The target is a DinB family protein from the Terrabacteria group bacterium ANGP1, and the chain shown may be only one domain of it. Proteins of this family typically fold as a bundle of helices.

Target sequence: MQLCRSTKRPSSGQGGGNVEDRALIQQQLAVSHQIVKQCLGDITEGEAGRVQAAILTPVVWQIGHLALTNTNFIQRAGATSGVTLPARYPELFKTGTGGPANYPPLSEVVKAFDDTHAALMRTVAETKLETPAEGPRGLWKNYSEMFSFANTHRWYHIGKINSLRALLGKPRLFG

The site lies mostly on target helices. One part is acidic, with Glu20 and Asp21 beside the nonpolar Leu24 and Ile25. Another is largely aromatic and nonpolar, with Val31, Ile35, Phe149, Trp155 and Tyr156 around the polar Thr152. Loop residues, among them Arg137, Leu139, Phe174 and Gly175, complete the edge.

The binder is a minibinder of 68 residues that meets this surface with its helix 3, its helix 4 and the loop between them.

Starting binder: MERDFFEDPEELIYRFLRRFPGDDAFQMAYFQLRRMFRYAREHGLSPSVVNKYFSSLIRAILEAFDDD

Modelled complex:
């Protein structure tokens, strides 16, 4: 009988706490992604681009902004998304925009959101979550908090979409 | 002594409801919080993991969205 030396699982900075952290973050991002998609299920292309007031951003802007910010969070983590967004997206969808514009179809923008969401999920799976990173105004102190903020940011925009749905006469989905 | 964030999540949700009545952003924060605690209960996540992200999330909501 040969005695096999059992190797201890290496103690890494990504041990048991990182496993639970990663699972929670990924589950929350999966849920928010599905909720965004549910909010869009009865939105037509004409409705998605509708500017209802000069300062209200349309539904299509909300989704394009989420697609763009997915890539921004990936880049902040020192990764690449592998997704090439159309060249117009940064100027169309960055913070502080959303006025009248010739927006792309909702179907295109939803695909970009789906593709960048998948890339963000891969980034969360592969990143050392305890890596220090300073967010604006101290909003996060490491990558795990940053990815959690990415989810909170989605829920903020889900709230905006829910308000836009109400203005379009759509039923409430989550409240 | 103040209660631990994780020990009384319904009280914290209630404090959010009182602070942001009728705000759609707060309604979504409430649903986010409910889903996080539901997942943690169902999967037996350690309280320290949940409390860390709950505290970070509350700070982010209060600071990032207070300017709207």
């Amino acid at each position: 009988m040969q005695l096999c030396r059992s190797t201890k699982r290496p103690s890494s900075g990504q041990g048991g706490g990182n496993v639970e952290d990663r699972a929670l973050i990924q589950q929350q991002l999966a849920v928010s992604h599905q909720i965004v998609k549910q909010c869009l299920g009865d939105i037509t292309e004409g409705e998605a681009g509708r500017v209802q007031a000069a300062i209200l951003t349309p539904v299509v802007w909300q989704i394009g902004h989420l697609a763009l910010t997915n890539t921004n969070f990936i880049q902040r983590a020192g990764a690449t998304s592998g997704v090439t967004l159309p060249a117009r997206y940064p100027e169309l969808f960055k913070t502080g925009t959303g006025g009248p514009a010739n927006y792309p179809p909702l179907s295109e923008v939803v695909k970009a959101f789906d593709d960048t969401h998948a890339a963000l999920m891969r980034t969360v799976a592969e990143t050392k979550l305890e890596t220090p990173a300073e967010g604006p105004r101290g909003l996060w102190k490491n990558y795990s908090e940053m990815f959690s903020f990415a989810n909170t940011h989605r829920w903020y925009h889900i709230g905006k979409i829910n308000s836009l749905r109400a203005l379009l006469g759509k039923p409430r989905l989550f409240g | 002594m103040e209660r631990d964030f994780f020990e009384d999540p319904e009280e914290l949700i209630y404090r959010f409801l009182r602070r942001f009545p009728g705000d759609d952003a707060f309604q979504m924060a409430y649903f986010q919080l409910r889903r996080m605690f539901r997942y943690a209960r169902e999967h037996g996540l350690s309280p320290s993991v949940v409390n860390k992200y709950f505290s970070s999330l509350i700070r982010a909501i209060l600071e990032a969205f207070d300017d709207d």

All structures here are models, and every stated effect on binding comes from a computed score of the interface, not from a measurement. Each mutant is compared with the running best, which at the outset is the starting binder.

## V49K + S56G

Both substitutions fall on binder helix 4, and together they are predicted to destabilize the complex, so the starting binder remains the running best. Val49 rests against target Glu20 and Asp21, while Ser56 only grazes Leu139 and Glu145. In the mutant, neither Lys49 nor Gly56 is placed with confidence, so the model shows no dependable replacement for the valine's contacts. With two changes made at once, this mutant cannot say which one does the harm.

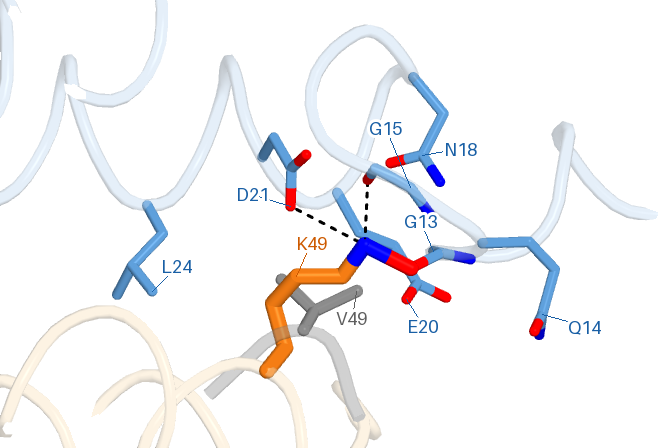
V49K, with the old side chain in gray, the new one in orange and target residues, including Glu20, Asp21 and Leu24, in blue. Throughout, dashed lines are the polar contacts of just the one model drawn; the discussion ignores those that don't recur across predictions.

## V49K

Here the lysine stands alone, and it is again disfavored by the calculation; the running best is unchanged. The substitution is therefore harmful in the model without any help from S56G. A positive charge facing target Glu20 and Asp21 might look like a good match, yet Lys49 has no confidently modelled position. A plausible reading is that a long, flexible side chain gives up the compact nonpolar contact of valine without securing a salt bridge in return.

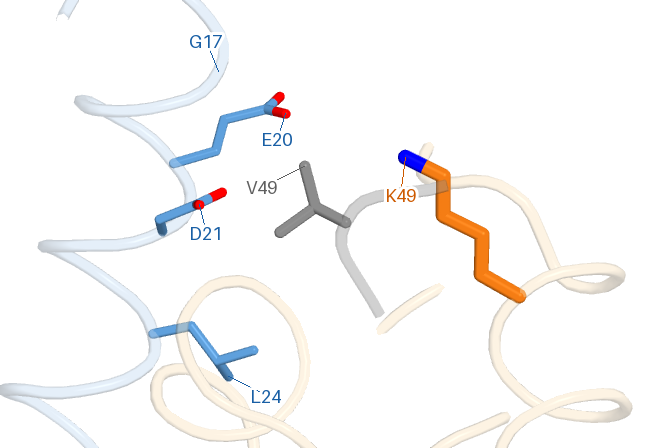
V49K laid onto the earlier design's pose, with target Gly17, Glu20, Asp21 and Leu24.

## R35L + I61V + F65K

This mutant changes helix 3 at position 35 and helix 4 at positions 61 and 65. The combination is predicted to be harmless, neither gaining nor losing appreciably, and it is not carried forward. Arg35 lies along target Val31 and Trp155, and Leu35 keeps only the tryptophan. Ile61 touches Thr152, a contact that Val61 does not hold steadily. Phe65 sits against Thr152 and Tyr156, whereas Lys65 merely brushes Tyr156. Neighboring Ala60 and Ala64 pick up contacts with Thr152 and Tyr156, which may offset some of the loss, but the separate effects remain hidden.

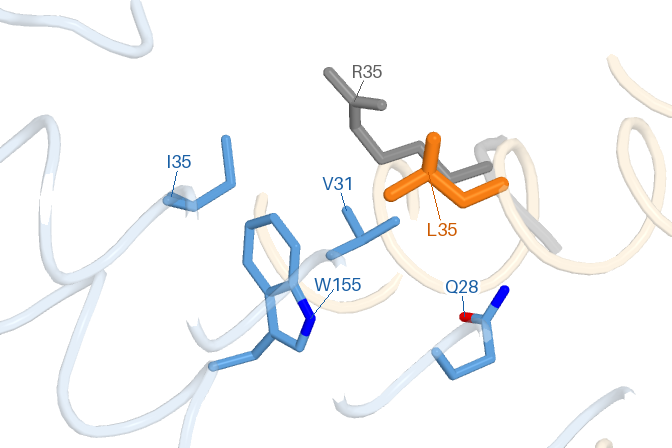
R35L, with target Gln28, Val31, Ile35 and Trp155.

## L57I

A single substitution in the middle of helix 4 exchanges one nonpolar side chain for another of the same size but different branching. Predicted affinity rises by a large margin, and L57I becomes part of the running best. The contacts do not explain this. Leu57 sits against target Thr152, while Ile57 touches Thr152 and Ser148 only lightly. Nearby, Arg59 gains contact with Leu139 and Ala60 with Thr152, but Phe31 loses Gly175. These are modest shifts beside so large a predicted effect, and its cause stays open.

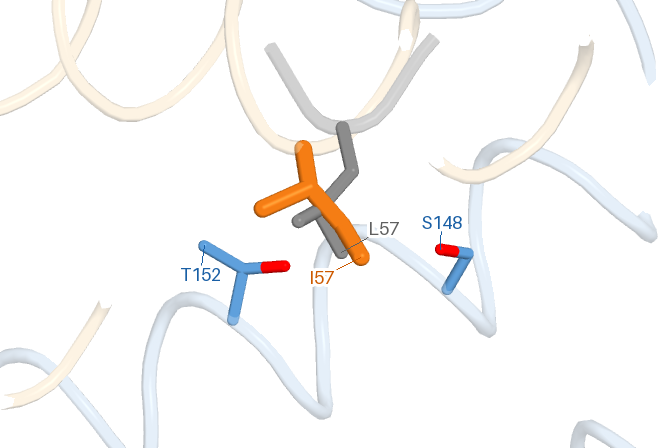
L57I, with target Ser148 and Thr152.

## Q32T

Position 32 lies on helix 3, facing the aromatic part of the site. By the model, the threonine mutant is far less likely to bind, and the running best stands. Gln32 hydrogen-bonds to target Thr152 and also lies against Trp155. Thr32 is polar too, but it is shorter and is not confidently placed. The likely difficulty is size: a small side chain leaves less to cover the tryptophan.

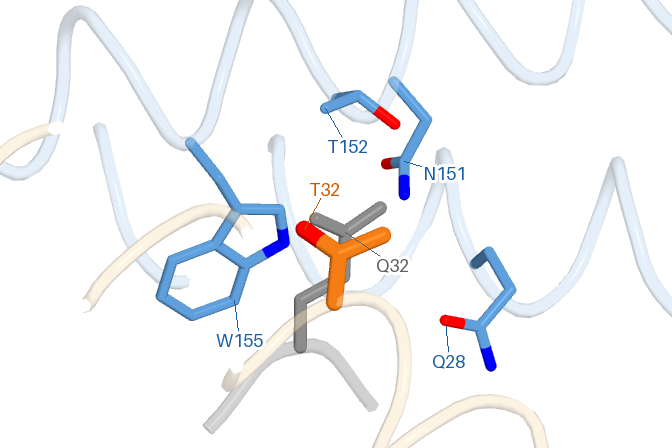
Q32T, with target Gln28, Asn151, Thr152 and Trp155.

## M28A + S48D

One substitution trims a side chain on helix 3, and the other adds a negative charge at the start of helix 4. The pair is predicted to be neutral, and the running best does not change. Met28 reaches target Trp155, Ile158, Gly159 and Phe174; Ala28 keeps Trp155 and Phe174. Position 48 has no steady target contact either before or after. Small gains appear elsewhere, as Asp24 meets Ser163, Gln27 meets Phe174 and Arg35 meets Val31. They may compensate for the shorter side chain, although the two substitutions are not separated.

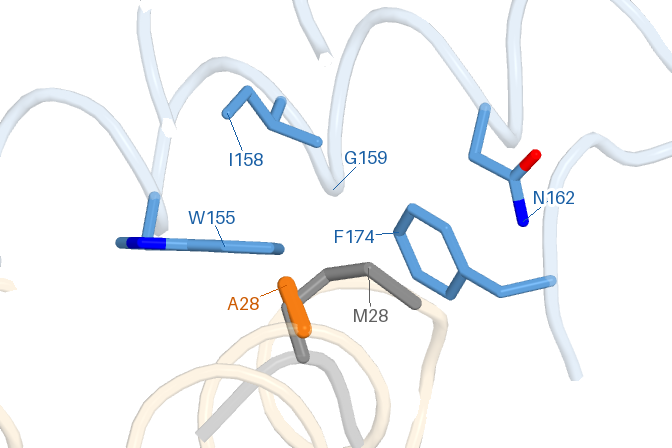
M28A, with target Trp155, Ile158, Gly159, Asn162 and Phe174.

## I57S

This mutant returns to position 57 on helix 4, replacing the isoleucine of the running best with serine. The substitution is predicted to be harmful and is set aside. Ile57 makes only light contact with target Ser148 and Thr152, whereas Ser57 forms a hydrogen bond to Thr152. The binder also shifts in its modelled pose, and Arg59 loses Leu139 while Val49 keeps company with Asp21. The added hydrogen bond evidently does not pay for the change; one inference is that this position favors a nonpolar side chain over a small polar one.

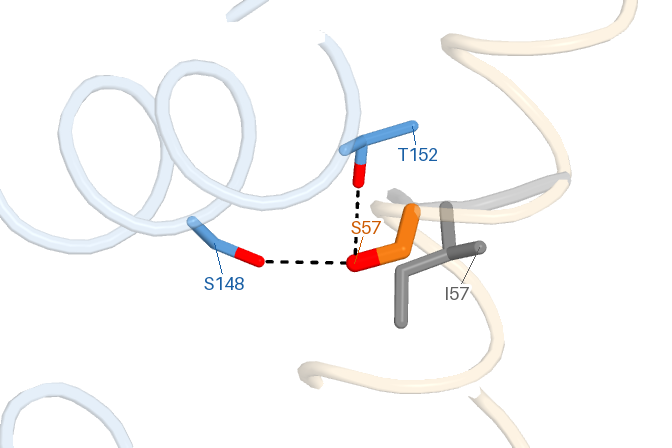
I57S, with target Ser148 and Thr152.

## Y53A

Tyr53 on helix 4 is cut back to alanine, and predicted affinity falls. The running best keeps its tyrosine. That residue hydrogen-bonds to target Asp21 and Ser144 and lies against Leu24, Ile25 and Ser148 as well. Ala53 only skims Leu24 and Ser148. Val49 gains contact with Asp21, but this is little beside what disappears. The probable reason is simple: alanine has neither the size nor the polar group to do the tyrosine's work.

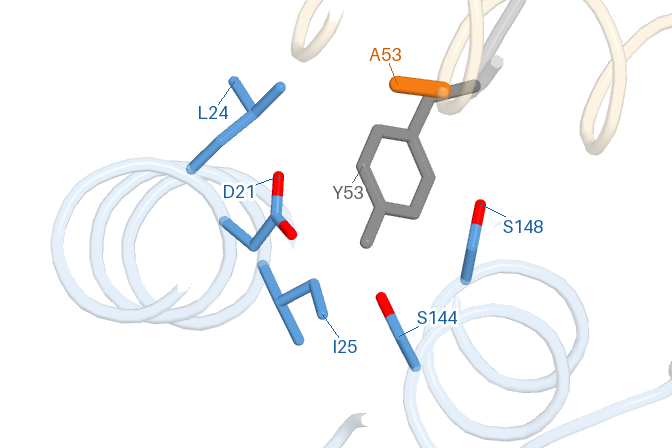
Y53A, with target Asp21, Leu24, Ile25, Ser144 and Ser148.

## K52Q + Y53H + F65D

Three helix 4 positions change together, and the calculation rates the result about level with the running best, which is retained. Lys52 gives up its salt bridge with target Asp21, and Gln52 hydrogen-bonds to Ser144 instead. His53 preserves the hydrogen bond to Asp21 and the contacts with Leu24 and Ile25, though it loses Ser144 and Ser148. Phe65, which lies among Phe149, Thr152, His153 and Tyr156, becomes an aspartate in a salt bridge with Arg137. The pose moves too, so the balance cannot be assigned to any one position. Opposite charge plausibly explains the new partnership between Asp65 and Arg137.

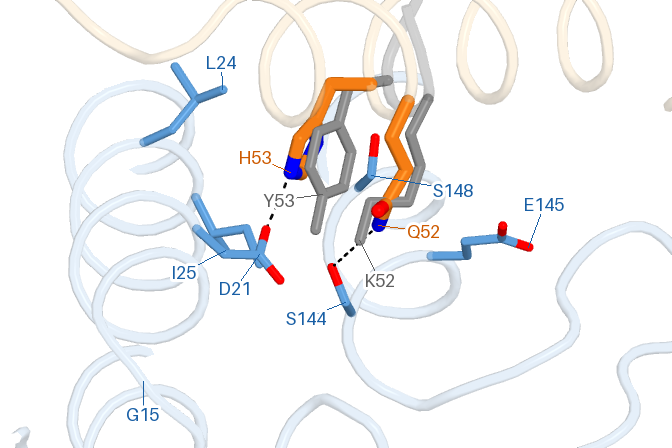
Y53H and K52Q, with target residues including Asp21, Leu24, Ser144 and Glu145.

## M28S + Q32F + Y53H

Two helix 3 substitutions join one on helix 4, and this mutant is predicted to stabilize the complex. All three enter the running best. Ser28 hydrogen-bonds to the backbone of target Trp155 and still touches Phe174, though Met28's contacts with Ile158 and Gly159 are gone. Phe32 exchanges Gln32's hydrogen bond to Thr152 for broad contact with Val31, Ser32, Ile35, Trp155 and Ile158. His53 retains Asp21, Leu24 and Ile25. The aromatic side chain probably suits this nonpolar surface, but the pose shifts and the three effects are not isolated.

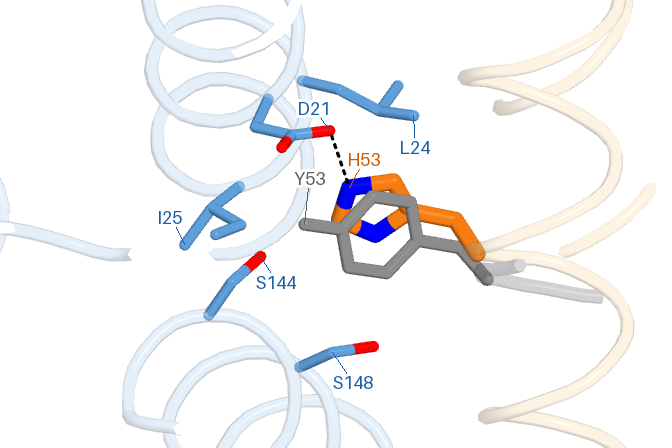
Y53H, with target Asp21, Leu24, Ile25, Ser144 and Ser148.

## F65D

Now the aspartate at position 65 is tested alone near the end of helix 4. It is predicted to be harmless, with no clear gain, and phenylalanine stays in the running best. Phe65 sits against target Thr152, Trp155 and Tyr156; Asp65 leaves them for a salt bridge with Arg137. In exchange, Asp67 loses its own salt bridge with that arginine, while Asp66 gains a hydrogen bond to Tyr156. One kind of contact seems to be traded for another, which fits the level result.

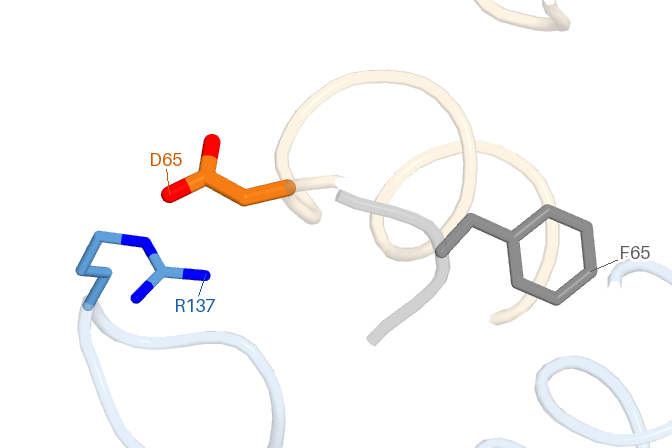
F65D, with the old binder laid onto the new pose and target Arg137 shown.

## F31M + M36P

Both substitutions are on helix 3, and the pair is strongly disfavored by the calculation. The running best is untouched. Phe31 lies against target Ile35 and Phe174, and Met36 against Leu24 and Gln28. Neither replacement is confidently positioned. Proline tends to disrupt a helix, so M36P is a likely contributor, but the mutant does not show how much of the loss belongs to F31M.

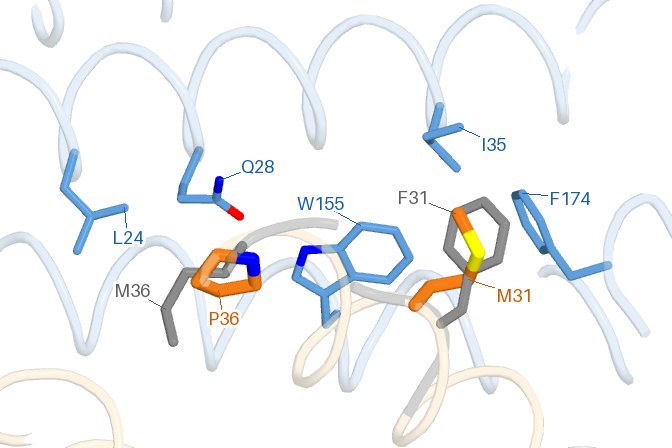
F31M and M36P, with target Leu24, Gln28, Ile35, Trp155 and Phe174.

## L45M

Position 45 is in the loop between helices 3 and 4. Methionine there leaves predicted affinity essentially where it was, and leucine is kept. Leu45 touches target Glu20 and Leu24; Met45 holds both and adds Ala23. Both side chains are nonpolar and similar in size, which probably accounts for the small difference.

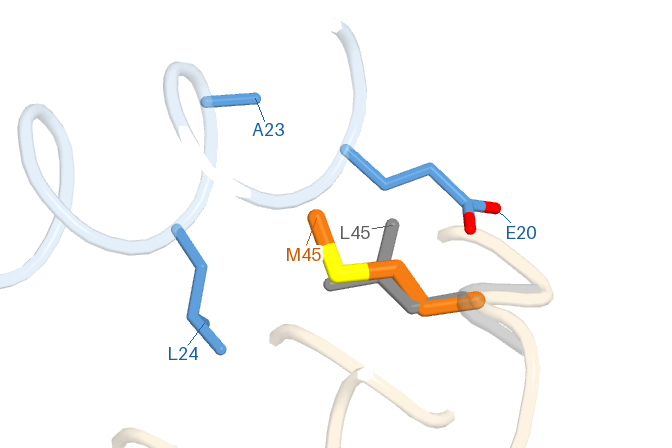
L45M, with target Glu20, Ala23 and Leu24.

## F32L + L45V

A smaller nonpolar side chain is placed at each of two positions, one on helix 3 and one in the loop. The model sees no real change, and the running best carries on as before. Phe32 spans target Val31, Ser32, Ile35, Trp155 and Ile158, while Leu32 meets Thr152 and Trp155. Val45 loses Leu24 and only just reaches Glu20. Ser28, Phe31 and Arg35 all gain contact with Trp155, which may cushion these losses. Any separate effect of either substitution is unresolved.

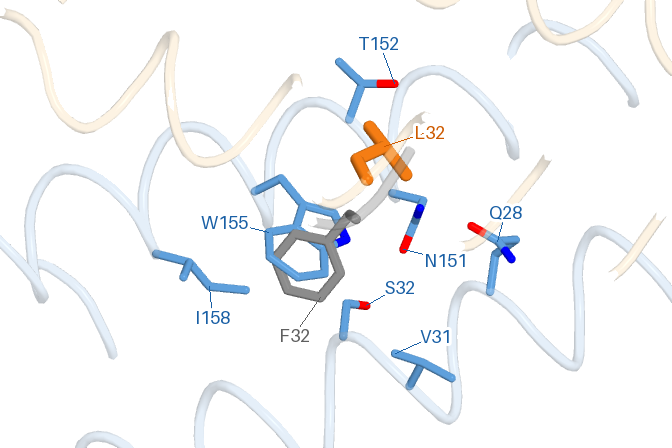
F32L, with target residues including Val31, Ser32, Thr152, Trp155 and Ile158.

## Y39I + A64P

One substitution is on helix 3 and the other on helix 4. Together they are predicted to be severely harmful, and neither is adopted. Tyr39 rests on target Leu24 and Gln27, and Ala64 on Phe149. Ile39 and Pro64 both lack a confident position. Proline within a helix is again a reasonable suspect, although the loss of the tyrosine could also matter.

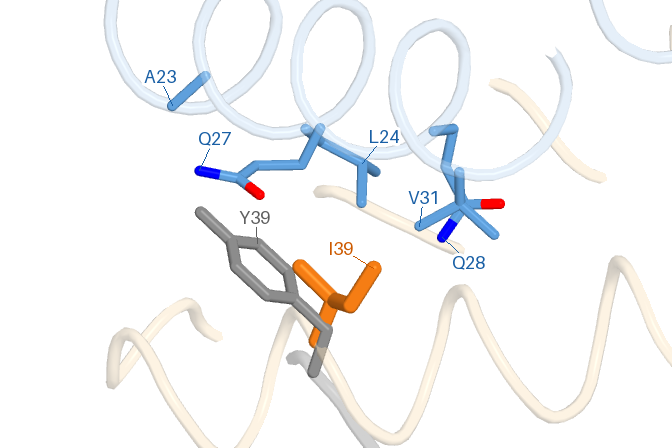
Y39I, with target Ala23, Leu24, Gln27, Gln28 and Val31.

## S56V + I61H

These two helix 4 substitutions are favored by the calculation, by a clear margin, and both join the running best. Ser56 barely meets target Glu145 and Ser148, whereas Val56 sits against both and reaches Phe149. Ile61 makes slight contact with Thr152, and His61 hydrogen-bonds to it. His53 also gains a hydrogen bond to Ser148, while Arg59 loses its salt bridge with Glu145. Greater nonpolar bulk at 56 and a polar group at 61 may both contribute, but their shares are not known.

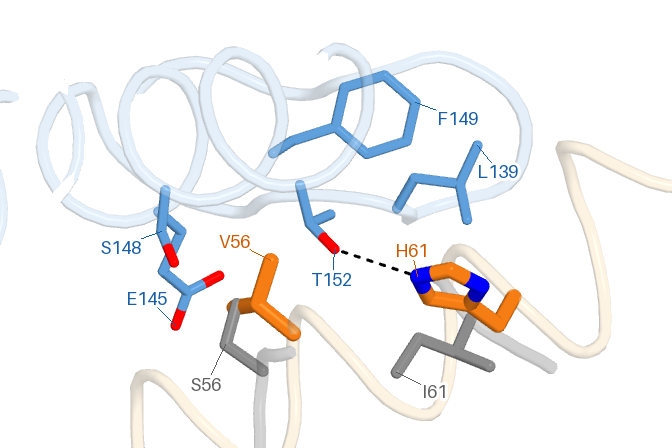
S56V and I61H, with target Leu139, Glu145, Ser148, Phe149 and Thr152.

## F32W + L33F + K52L

Two neighboring helix 3 positions and one on helix 4 change at once. By the model this mutant is much less likely to bind, and the running best stays in place. Trp32 gains a hydrogen bond to target Gln28 and contact with Asn151 and Thr152, but loses Val31, Ser32, Ile35 and Ile158. Phe33 loses Leu33's contact with Trp155. Leu52 still touches Glu145 but, being uncharged, cannot keep Lys52's salt bridge with Asp21. Any of these losses could contribute, and the mutant does not rank them.

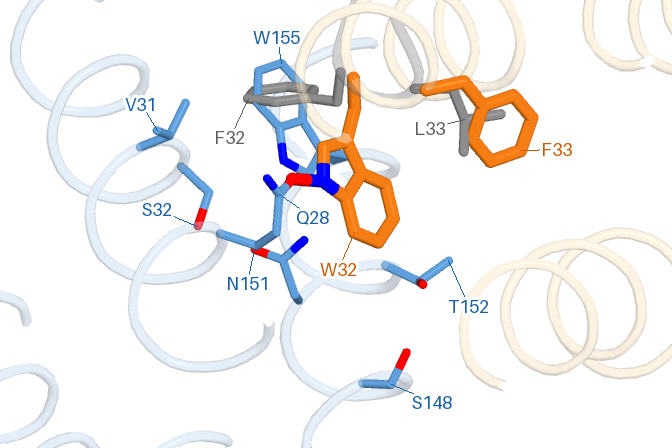
F32W and L33F, with target residues including Gln28, Val31, Thr152 and Trp155.

## The overall best

The overall best is the running best that came out of S56V + I61H. It differs from the starting binder by M28S, Q32F, Y53H, S56V, L57I and I61H, and its predicted affinity is far higher. The model places its interface with confidence.

Final binder: MERDFFEDPEELIYRFLRRFPGDDAFQSAYFFLRRMFRYAREHGLSPSVVNKHFSVIIRAHLEAFDDD

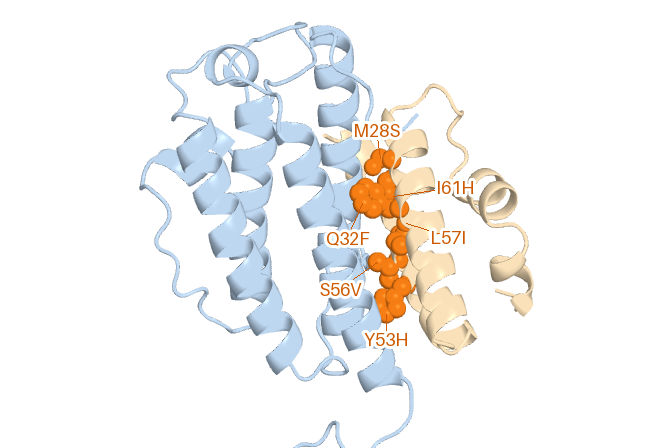
The whole final complex, with the target in pale blue, the binder in pale orange and the side chains that differ from the start as orange spheres.

## What this target wants from a binder

The predictions favor a binder that covers the target's nonpolar and aromatic surface from helix 3 while helix 4 meets both its acidic and its nonpolar parts. At position 32, facing target Trp155, they favor a sizeable nonpolar side chain: phenylalanine arrives in a favored mutant, leucine is tolerated alongside L45V, and threonine alone is strongly disfavored. Tryptophan appears only in a harmful combination, so its own effect is uncertain.

On helix 4, position 57 favors isoleucine over both leucine and serine, for reasons the contacts leave unclear. Position 53 needs a side chain that can reach Asp21 and Leu24; tyrosine and histidine both do so, and alanine falls short. Position 49 prefers compact, nonpolar valine to lysine, despite the acidic residues opposite. Valine at 56 and histidine at 61 look promising, but only as a pair.

Some positions are more forgiving. Position 45 accepts methionine in place of leucine, and position 65 accepts aspartate in place of phenylalanine, with Arg137 as its new partner. At 28, alanine and serine both occur in mutants that do not suffer, so a long side chain seems unnecessary there.

The predictions advise against trimming the large side chains at 32 and 53, and against relying on charge alone at 49. Proline within helix 3 or helix 4 is best avoided, since both mutants containing it fare very badly, though each also carries another substitution. Lys52's salt bridge with Asp21 seems worth keeping, but that lesson is tentative: its loss is tolerated in one combination and accompanies a large predicted drop in another.